The target is a DUF5615 domain-containing protein from Pseudomonadota.

Target sequence: MKFKLDENIGSLGKSVLEADGHDVMTVAEQKLSGSPDDLLYRVCRDEDRVLVTLDHDFGHVLRFPPEAVAGIVILESPGRLTPQAITARMTELAALLRVRPIDRELWIVEPGRVRIRERS

Starting nanobody sequence: ELQLVESGGGLVQAGGSLTVSCAASGRTSSIEAMGWSRQAPGKERELVAVILSGDTTMYADTVKGRFTISRDNAKNTLYLQMNSLKPEDTAMYYCAASLIPEPEWDYWGQGTQVTVSG

The predicted pose of the binder on its target:
């Protein structure tokens, strides 16, 4: 699948998805660091990529409909998201994707649980 | 190889509860994910719950808050506790497993019928 990773997701997180053969681009690689949320969303739509982000604002489905992009994944943790926590969330994401592909949905990956808002 | 055998299906009234089980035997140490899918007559198969090897769970919207997936590692048995059952939950329920590093669901059980009346 094709993914766009938020600038806050490190190279280890990118590598987790690439190990399973996914096409992964980062916001930094496209010189989009610091872009407004609306621009990042439109870039993901135009490239047909799943957005992977730490920013809960992308969970506002009326503002950022998951149905108009390939999907939206938000990584959560209680407390600060350390590099280890981000890598753990990305590992869980990759494992679930092997048995349940994302298709124009909102996923929330938190410790012990992946919450899915299916498209209507 | 891995074998999966479901049991515990049956007839239950709407609002009731039922637990279905899946006994796994064979190459159980390689399992990365287990899950439950269901198929009602004339409908496509729906993945309703997943449990990963680290016990991270996922539920479909149609069952969240009502269904609970769990695992007993000592018995190599997967469970689906179904509460607040509705007629729309009537389906054949299938257990499935995915082994490391294979993509998709590699192994399936034969299914167990759950029928919700009323």
């Amino acid at each position: 699948m094709k993914f766009k990773l938020d600038e806050n997701i490190g190279s280890l997180g990118k590598s987790v998805l690439e190990a399973d053969g996914h096409d992964v681009m980062t916001v930094a690689e496209q010189k989009l660091s610091g872009s407004p949320d609306d621009l990042l969303y439109r870039v993901c739509r135009d490239e047909d990529r799943v957005l992977v982000t730490l920013d809960h604002d992308f969970g506002h489905v009326l503002r950022f409909p998951p149905e108009a992009v390939a999907g939206i994944v938000i990584l959560e943790s209680p407390g600060r998201l350390t590099p280890q926590a981000i890598t753990a969330r990305m590992t869980e994401l990759a494992a679930l994707l092997r048995v349940r592909p994302i298709d124009r949905e909102l996923w929330i990956v938190e410790p012990g649980r992946v919450r899915i808002r299916e498209r209507s | 190889e891995l074998q999966l055998v479901e049991s515990g299906g049956g007839l239950v009234q709407a609002g009731g509860s039922l637990t279905v089980s899946c006994a796994a035997s064979g190459r159980t140490s390689s399992i990365e994910a287990m899950g439950w899918s269901r198929q009602a007559p004339g409908k496509e198969r729906e993945l309703v719950a997943v449990i990963l090897s680290g016990d991270t769970t996922m539920y479909a919207d149609t069952v969240k808050g009502r269904f609970t997936i769990s695992r007993d590692n000592a018995k190599n048995t997967l469970y689906l506790q179904m509460n607040s059952l509705k007629p729309e939950d009537t389906a054949m329920y299938y257990c499935a497993a995915s082994l490391i590093p294979e993509p998709e669901w590699d192994y399936w059980g034969q299914g167990t019928q759950v029928t919700v009346s009323g």

All structures and effects described here are predictions from a structural model, plausible but not verified by measurement.

The first mutant was Thr57Gln+Pro103Trp. In the binder's CDR2, Thr57 formed backbone hydrogen bonds with target Gly112 and Val114, while Pro103 in CDR3 only grazed target Arg98. With these mutations, predicted binding came out weaker than for the starting design, which remained the parent sequence. The mutant could not be placed reliably on the target, and neither mutation could be blamed alone.

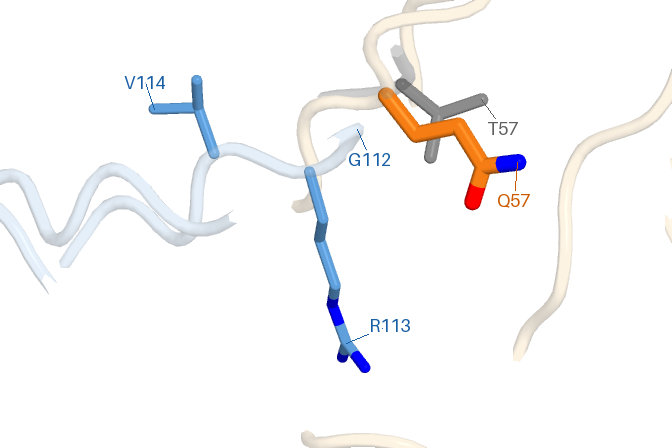
Thr57Gln beside target Gly112, Arg113 and Val114, with the old side chain in gray, the new one in orange and target residues in blue. Here and below, any dashes link polar atoms that lie close in one sampled model; the text follows the consensus of the predictions, so the two can differ.

Asp55Gly removed a CDR2 side chain at a position that only brushed target Gly112. Taken on its own, it appeared to favor binding in the model, and it entered the parent sequence. Gly55 made the same marginal contact, so the benefit may have come from greater backbone freedom in the turn or from removing a charge.

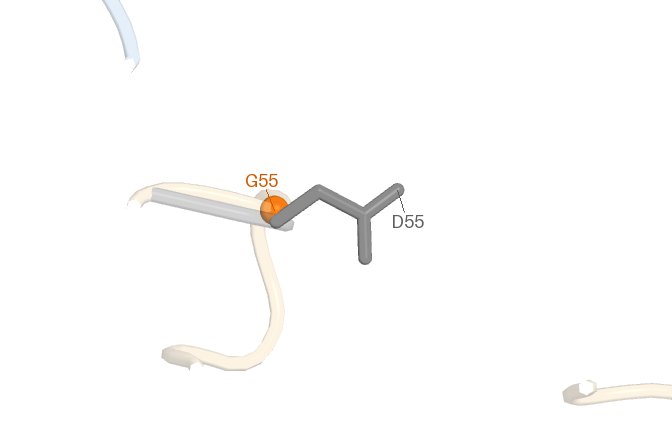
Asp55Gly, with no target residue near enough to be drawn.

Trp105Tyr changed a CDR3 residue that lay against target Val99 and hydrogen-bonded to its backbone. Against the parent sequence, this mutant lost heavily on predicted affinity. No dependable binding mode emerged. The smaller tyrosine probably could not supply both the broad surface of the indole ring and a hydrogen bond in the same place.

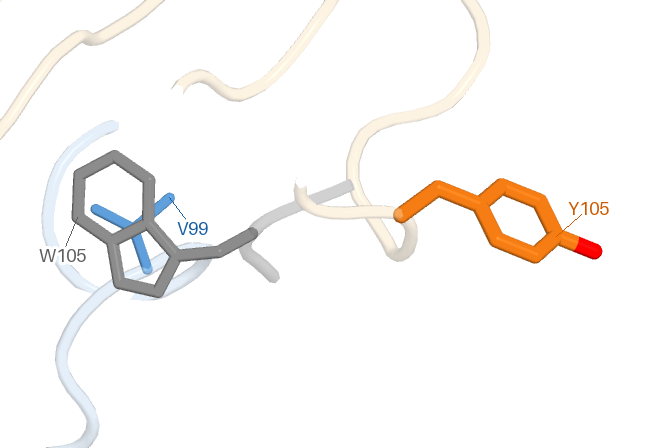
Trp105Tyr overlaid on the parent's pose, with target Val99.

Thr56Ser trimmed a CDR2 residue that hydrogen-bonded to target Glu92 and nestled against Glu92, Gly112 and Arg113. The computed verdict was a severely impaired binder, with no well-defined pose. Serine keeps the hydroxyl, which suggested that threonine's methyl group mattered, either for packing or for orienting that hydroxyl.

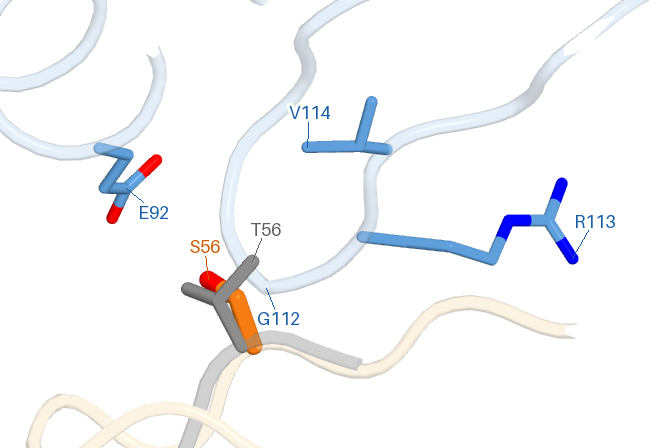
Thr56Ser overlaid on the parent's pose, with target Glu92, Gly112, Arg113 and Val114.

Pro103Gln replaced the CDR3 proline that lightly touched target Arg98. With this mutation, modelled binding came out far weaker than for the parent sequence, and the new contacts were uncertain. So slight an original contact hardly explained the loss; more likely, the proline ring helped to hold the loop in shape.

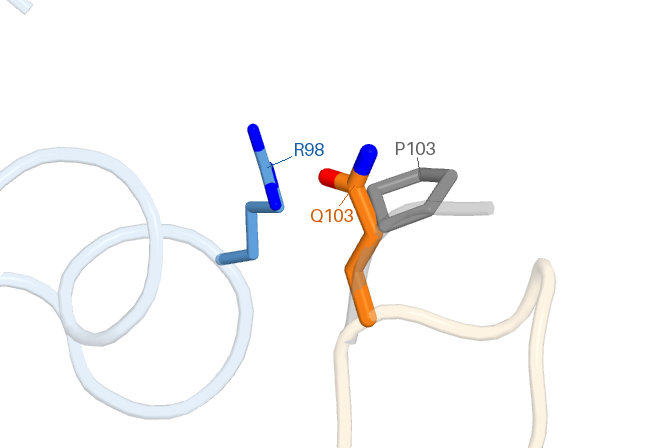
Pro103Gln beside target Arg98.

Thr57Ala shortened the CDR2 residue whose backbone paired with target Gly112 and Val114. By itself, it appeared to disfavor binding in the model, and no reliable complex was obtained. Alanine can form the same backbone bonds, but it lacks threonine's beta branch, which probably encouraged the extended conformation that such pairing needs.

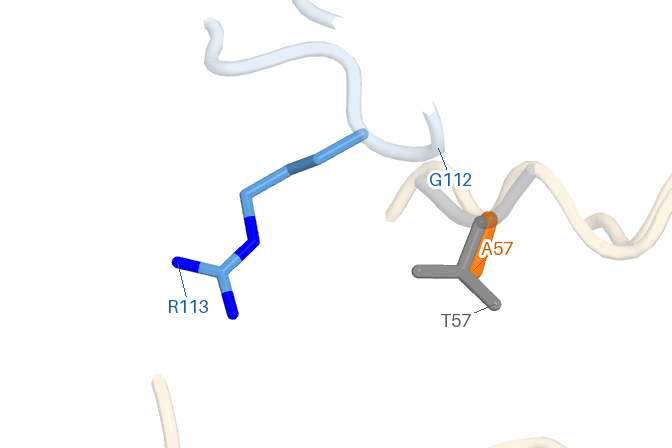
Thr57Ala beside target Gly112 and Arg113.

Gly55Ala+Trp105Tyr altered both the binder's glycine near target Gly112 and its tryptophan on target Val99. Against the parent sequence, the double mutant lost by a wide margin on predicted affinity and had no trustworthy pose. Trp105Tyr had already caused a large loss alone, so the result said little about alanine at position 55.

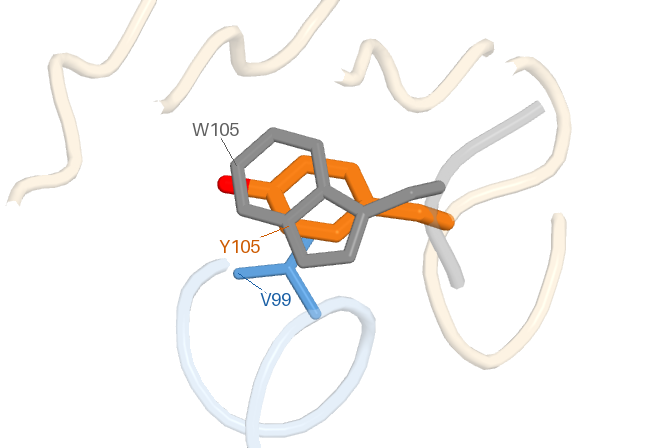
The Trp105Tyr mutation of the double mutant, with target Val99.

Met58Val changed a CDR2 side chain that rested on target Leu96 and Ile116. The predicted verdict was a greatly impaired binder, whose position on the target was unresolved. Valine is also hydrophobic, but it probably lacked the length and flexibility to span a patch shared between a target helix and a strand.

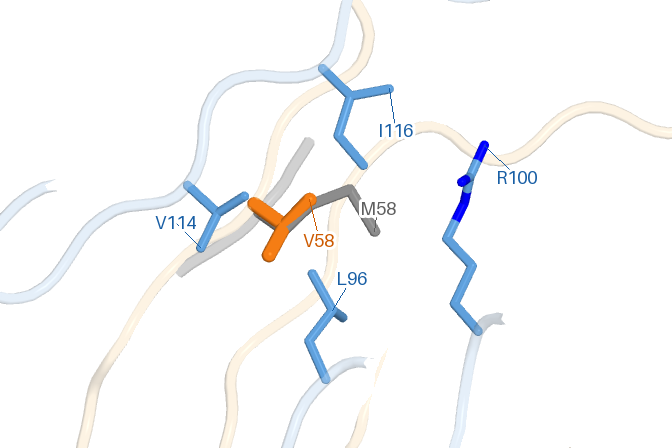
Met58Val among target Leu96, Arg100, Val114 and Ile116.

Pro103Asp put a negative charge where the binder's proline skimmed target Arg98. With aspartate there, computed binding came out much weaker than for the parent sequence. No convincing pose supported a salt bridge to the arginine. Since neutral glutamine had also fared badly, loss of proline's backbone restraint was the simplest shared explanation.

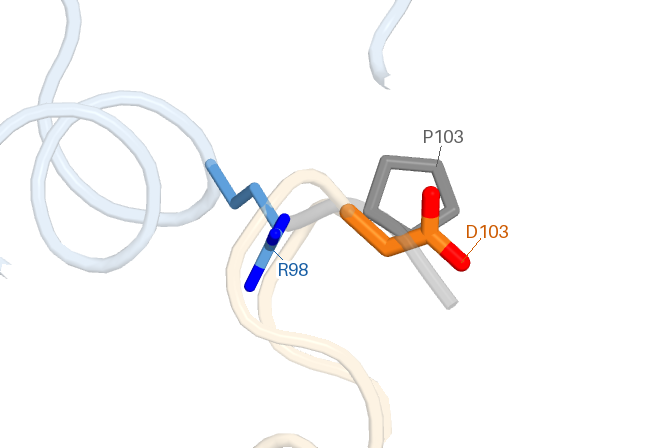
Pro103Asp overlaid on the parent's pose, with target Arg98.

Val50Ile+Ser98Met enlarged two binder residues: Val50 in CDR2, which sat against target Leu96, and Ser98 in CDR3, which just reached target Val99. Taken together, the mutations appeared to disfavor binding in the model. Their contacts could not be assigned reliably. Extra bulk may have crowded the target helix, but either mutation could have been responsible.

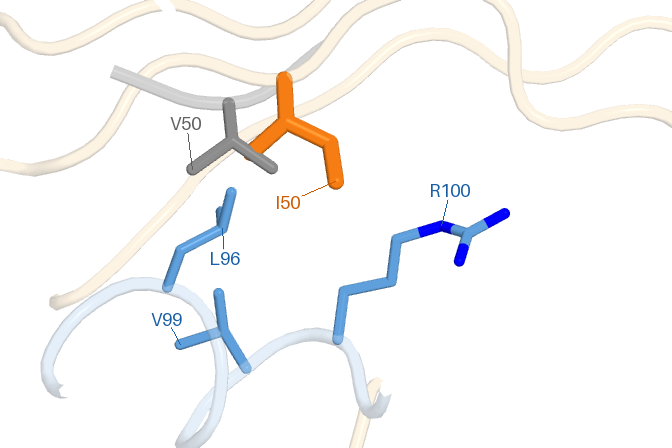
Val50Ile beside target Leu96, Val99 and Arg100.

Leu52Phe introduced an aromatic ring where the CDR2 leucine leaned on target Glu92 and Ala95. Against the parent sequence, this mutant lost badly on predicted affinity and found no clear binding mode. The larger, rigid ring probably fitted poorly against a helical surface that accommodated leucine.

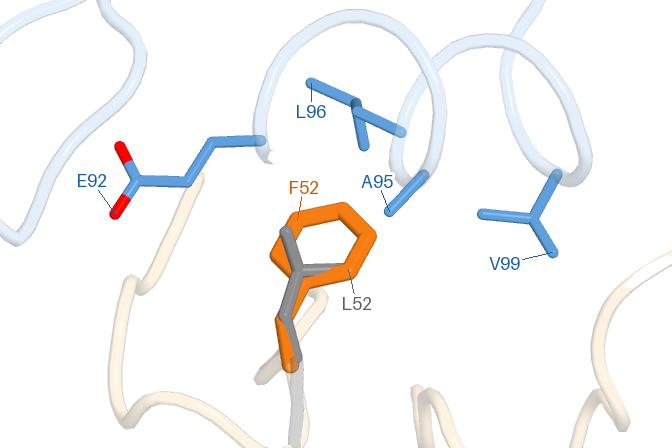
Leu52Phe overlaid on the parent's pose, with target Glu92, Ala95, Leu96 and Val99.

Glu104Asp shortened a CDR3 residue whose backbone hydrogen-bonded to that of target Arg98. The computed verdict was an improved binder, and the mutation joined Asp55Gly in the parent sequence. Asp104 kept both the charge and the backbone bond, so the contacts did not explain the gain.

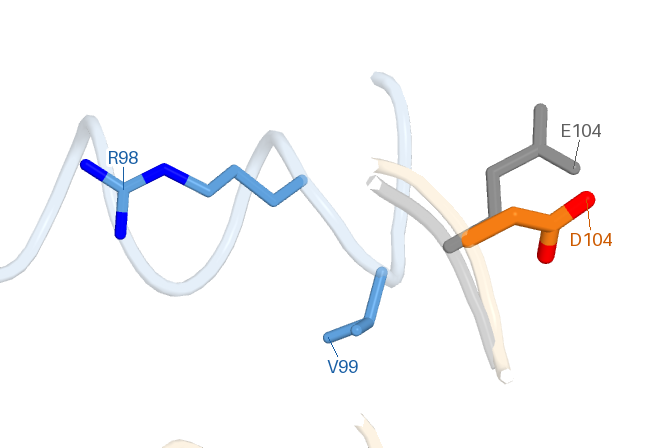
Glu104Asp beside target Arg98 and Val99.

Asp106Ala neutralized a CDR3 residue that had no persistent contact with the target. With it, predicted binding came out stronger than for the parent sequence, and it was carried forward. Ala106 made no lasting contact either, and the backbone bond between binder Asp104 and target Arg98 disappeared. The benefit was presumably indirect, perhaps through the loop's shape or charge.

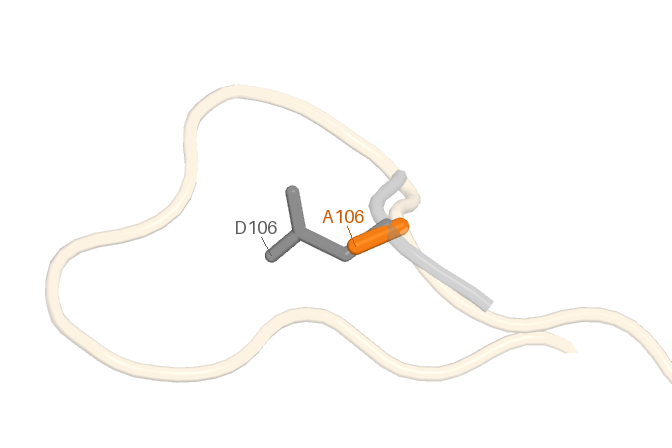
Asp106Ala, with no target residue near enough to be drawn.

Thr57Glu placed an acidic side chain on the CDR2 residue paired with target Gly112 and Val114. Taken alone, it appeared to disfavor binding strongly in the model. Yet Glu57 retained the backbone pairing, and binder Asp104 even regained its bond to target Arg98, so these contacts did not account for the loss. Like alanine and glutamine, glutamate lacks a beta branch, and its charge may have added a further cost.

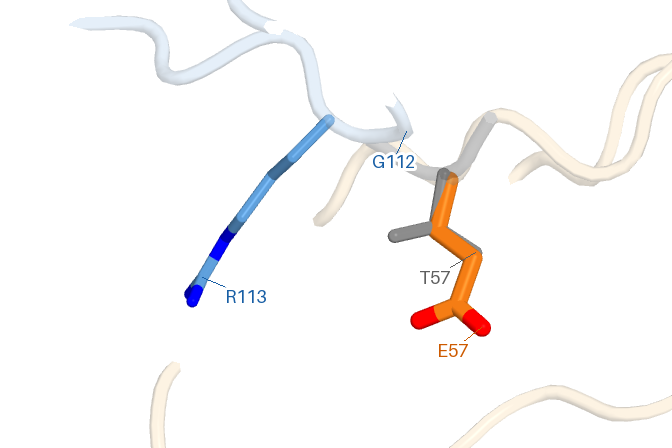
Thr57Glu beside target Gly112 and Arg113.

Thr57Val+Ile100Pro changed that same backbone-paired threonine along with a CDR3 isoleucine that had no consistent target contact. Against the parent sequence, the double mutant won on predicted affinity, and both mutations were kept. Val57 preserved the bonds to target Gly112 and Val114 and added packing against target Arg113, while Pro100 formed no stable contact. Valine may have offered a less polar beta-branched side chain, and proline may have stiffened CDR3, but their contributions were not separated.

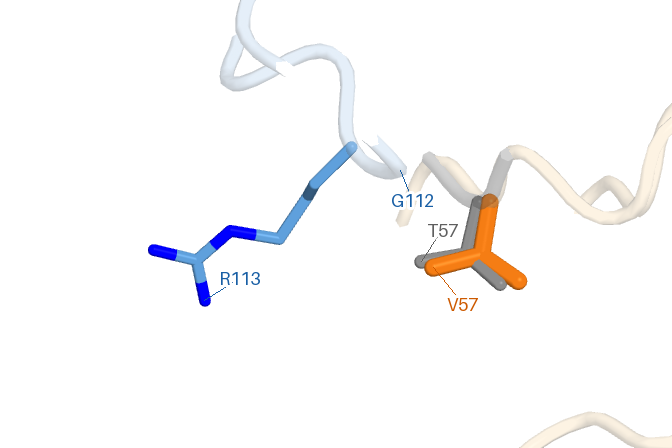
Thr57Val beside target Gly112 and Arg113.

Ser98Asp added a charge to the CDR3 position in glancing contact with target Val99. The predicted verdict was a much poorer binder, with no credible pose, and the parent sequence stood. A carboxylate so near a hydrophobic side chain would probably have paid a high price for shedding its water.

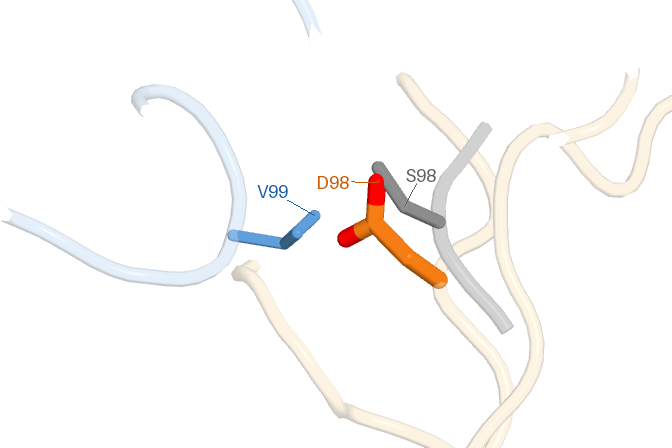
Ser98Asp beside target Val99.

The best design overall carried Asp55Gly+Thr57Val+Ile100Pro+Glu104Asp+Asp106Ala. It was predicted to bind far better than the starting nanobody, and its interface was modelled with confidence.

Final sequence: ELQLVESGGGLVQAGGSLTVSCAASGRTSSIEAMGWSRQAPGKERELVAVILSGGTVMYADTVKGRFTISRDNAKNTLYLQMNSLKPEDTAMYYCAASLPPEPDWAYWGQGTQVTVSG

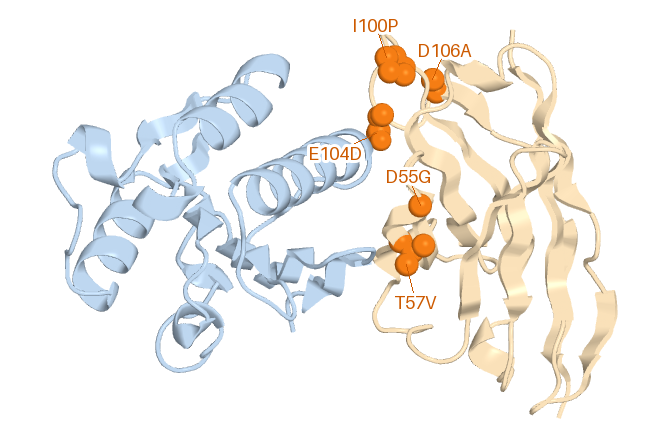
The whole final complex, with the target in pale blue, the binder in pale orange and the side chains that differ from the start as orange spheres.

The predictions favored a binder that covered the target's hydrophobic helical surface with closely fitted nonpolar side chains. Binder Val50 met target Leu96, binder Leu52 met target Glu92 and Ala95, and the binder's long Met58 reached target Leu96 and Ile116. Target Val99 was covered by binder Ala33 and Trp105, with the tryptophan also bonding to its backbone. Around this core, binder Glu32 formed a salt bridge with target Arg98, and framework Leu47 and Asp61 contacted target Arg100 and Glu118, respectively. Binder positions 32, 33, 47 and 61 were never varied, so their preferences remained untested.

The model also favored a CDR2 that paired its backbone with target Gly112 and Val114, using threonine at binder position 56 to engage target Glu92 and a beta-branched residue at 57. At positions with little side-chain contact, it preferred glycine at 55, proline at 103, aspartate at 104 and alanine at 106, while proline at 100 was supported only together with Val57. The changes to avoid in the binder, on these predictions, were shrinking Thr56, Met58 or Trp105, placing an aromatic ring at 52, giving up Pro103 or the beta branch at 57, and introducing an acidic side chain at 57 or 98.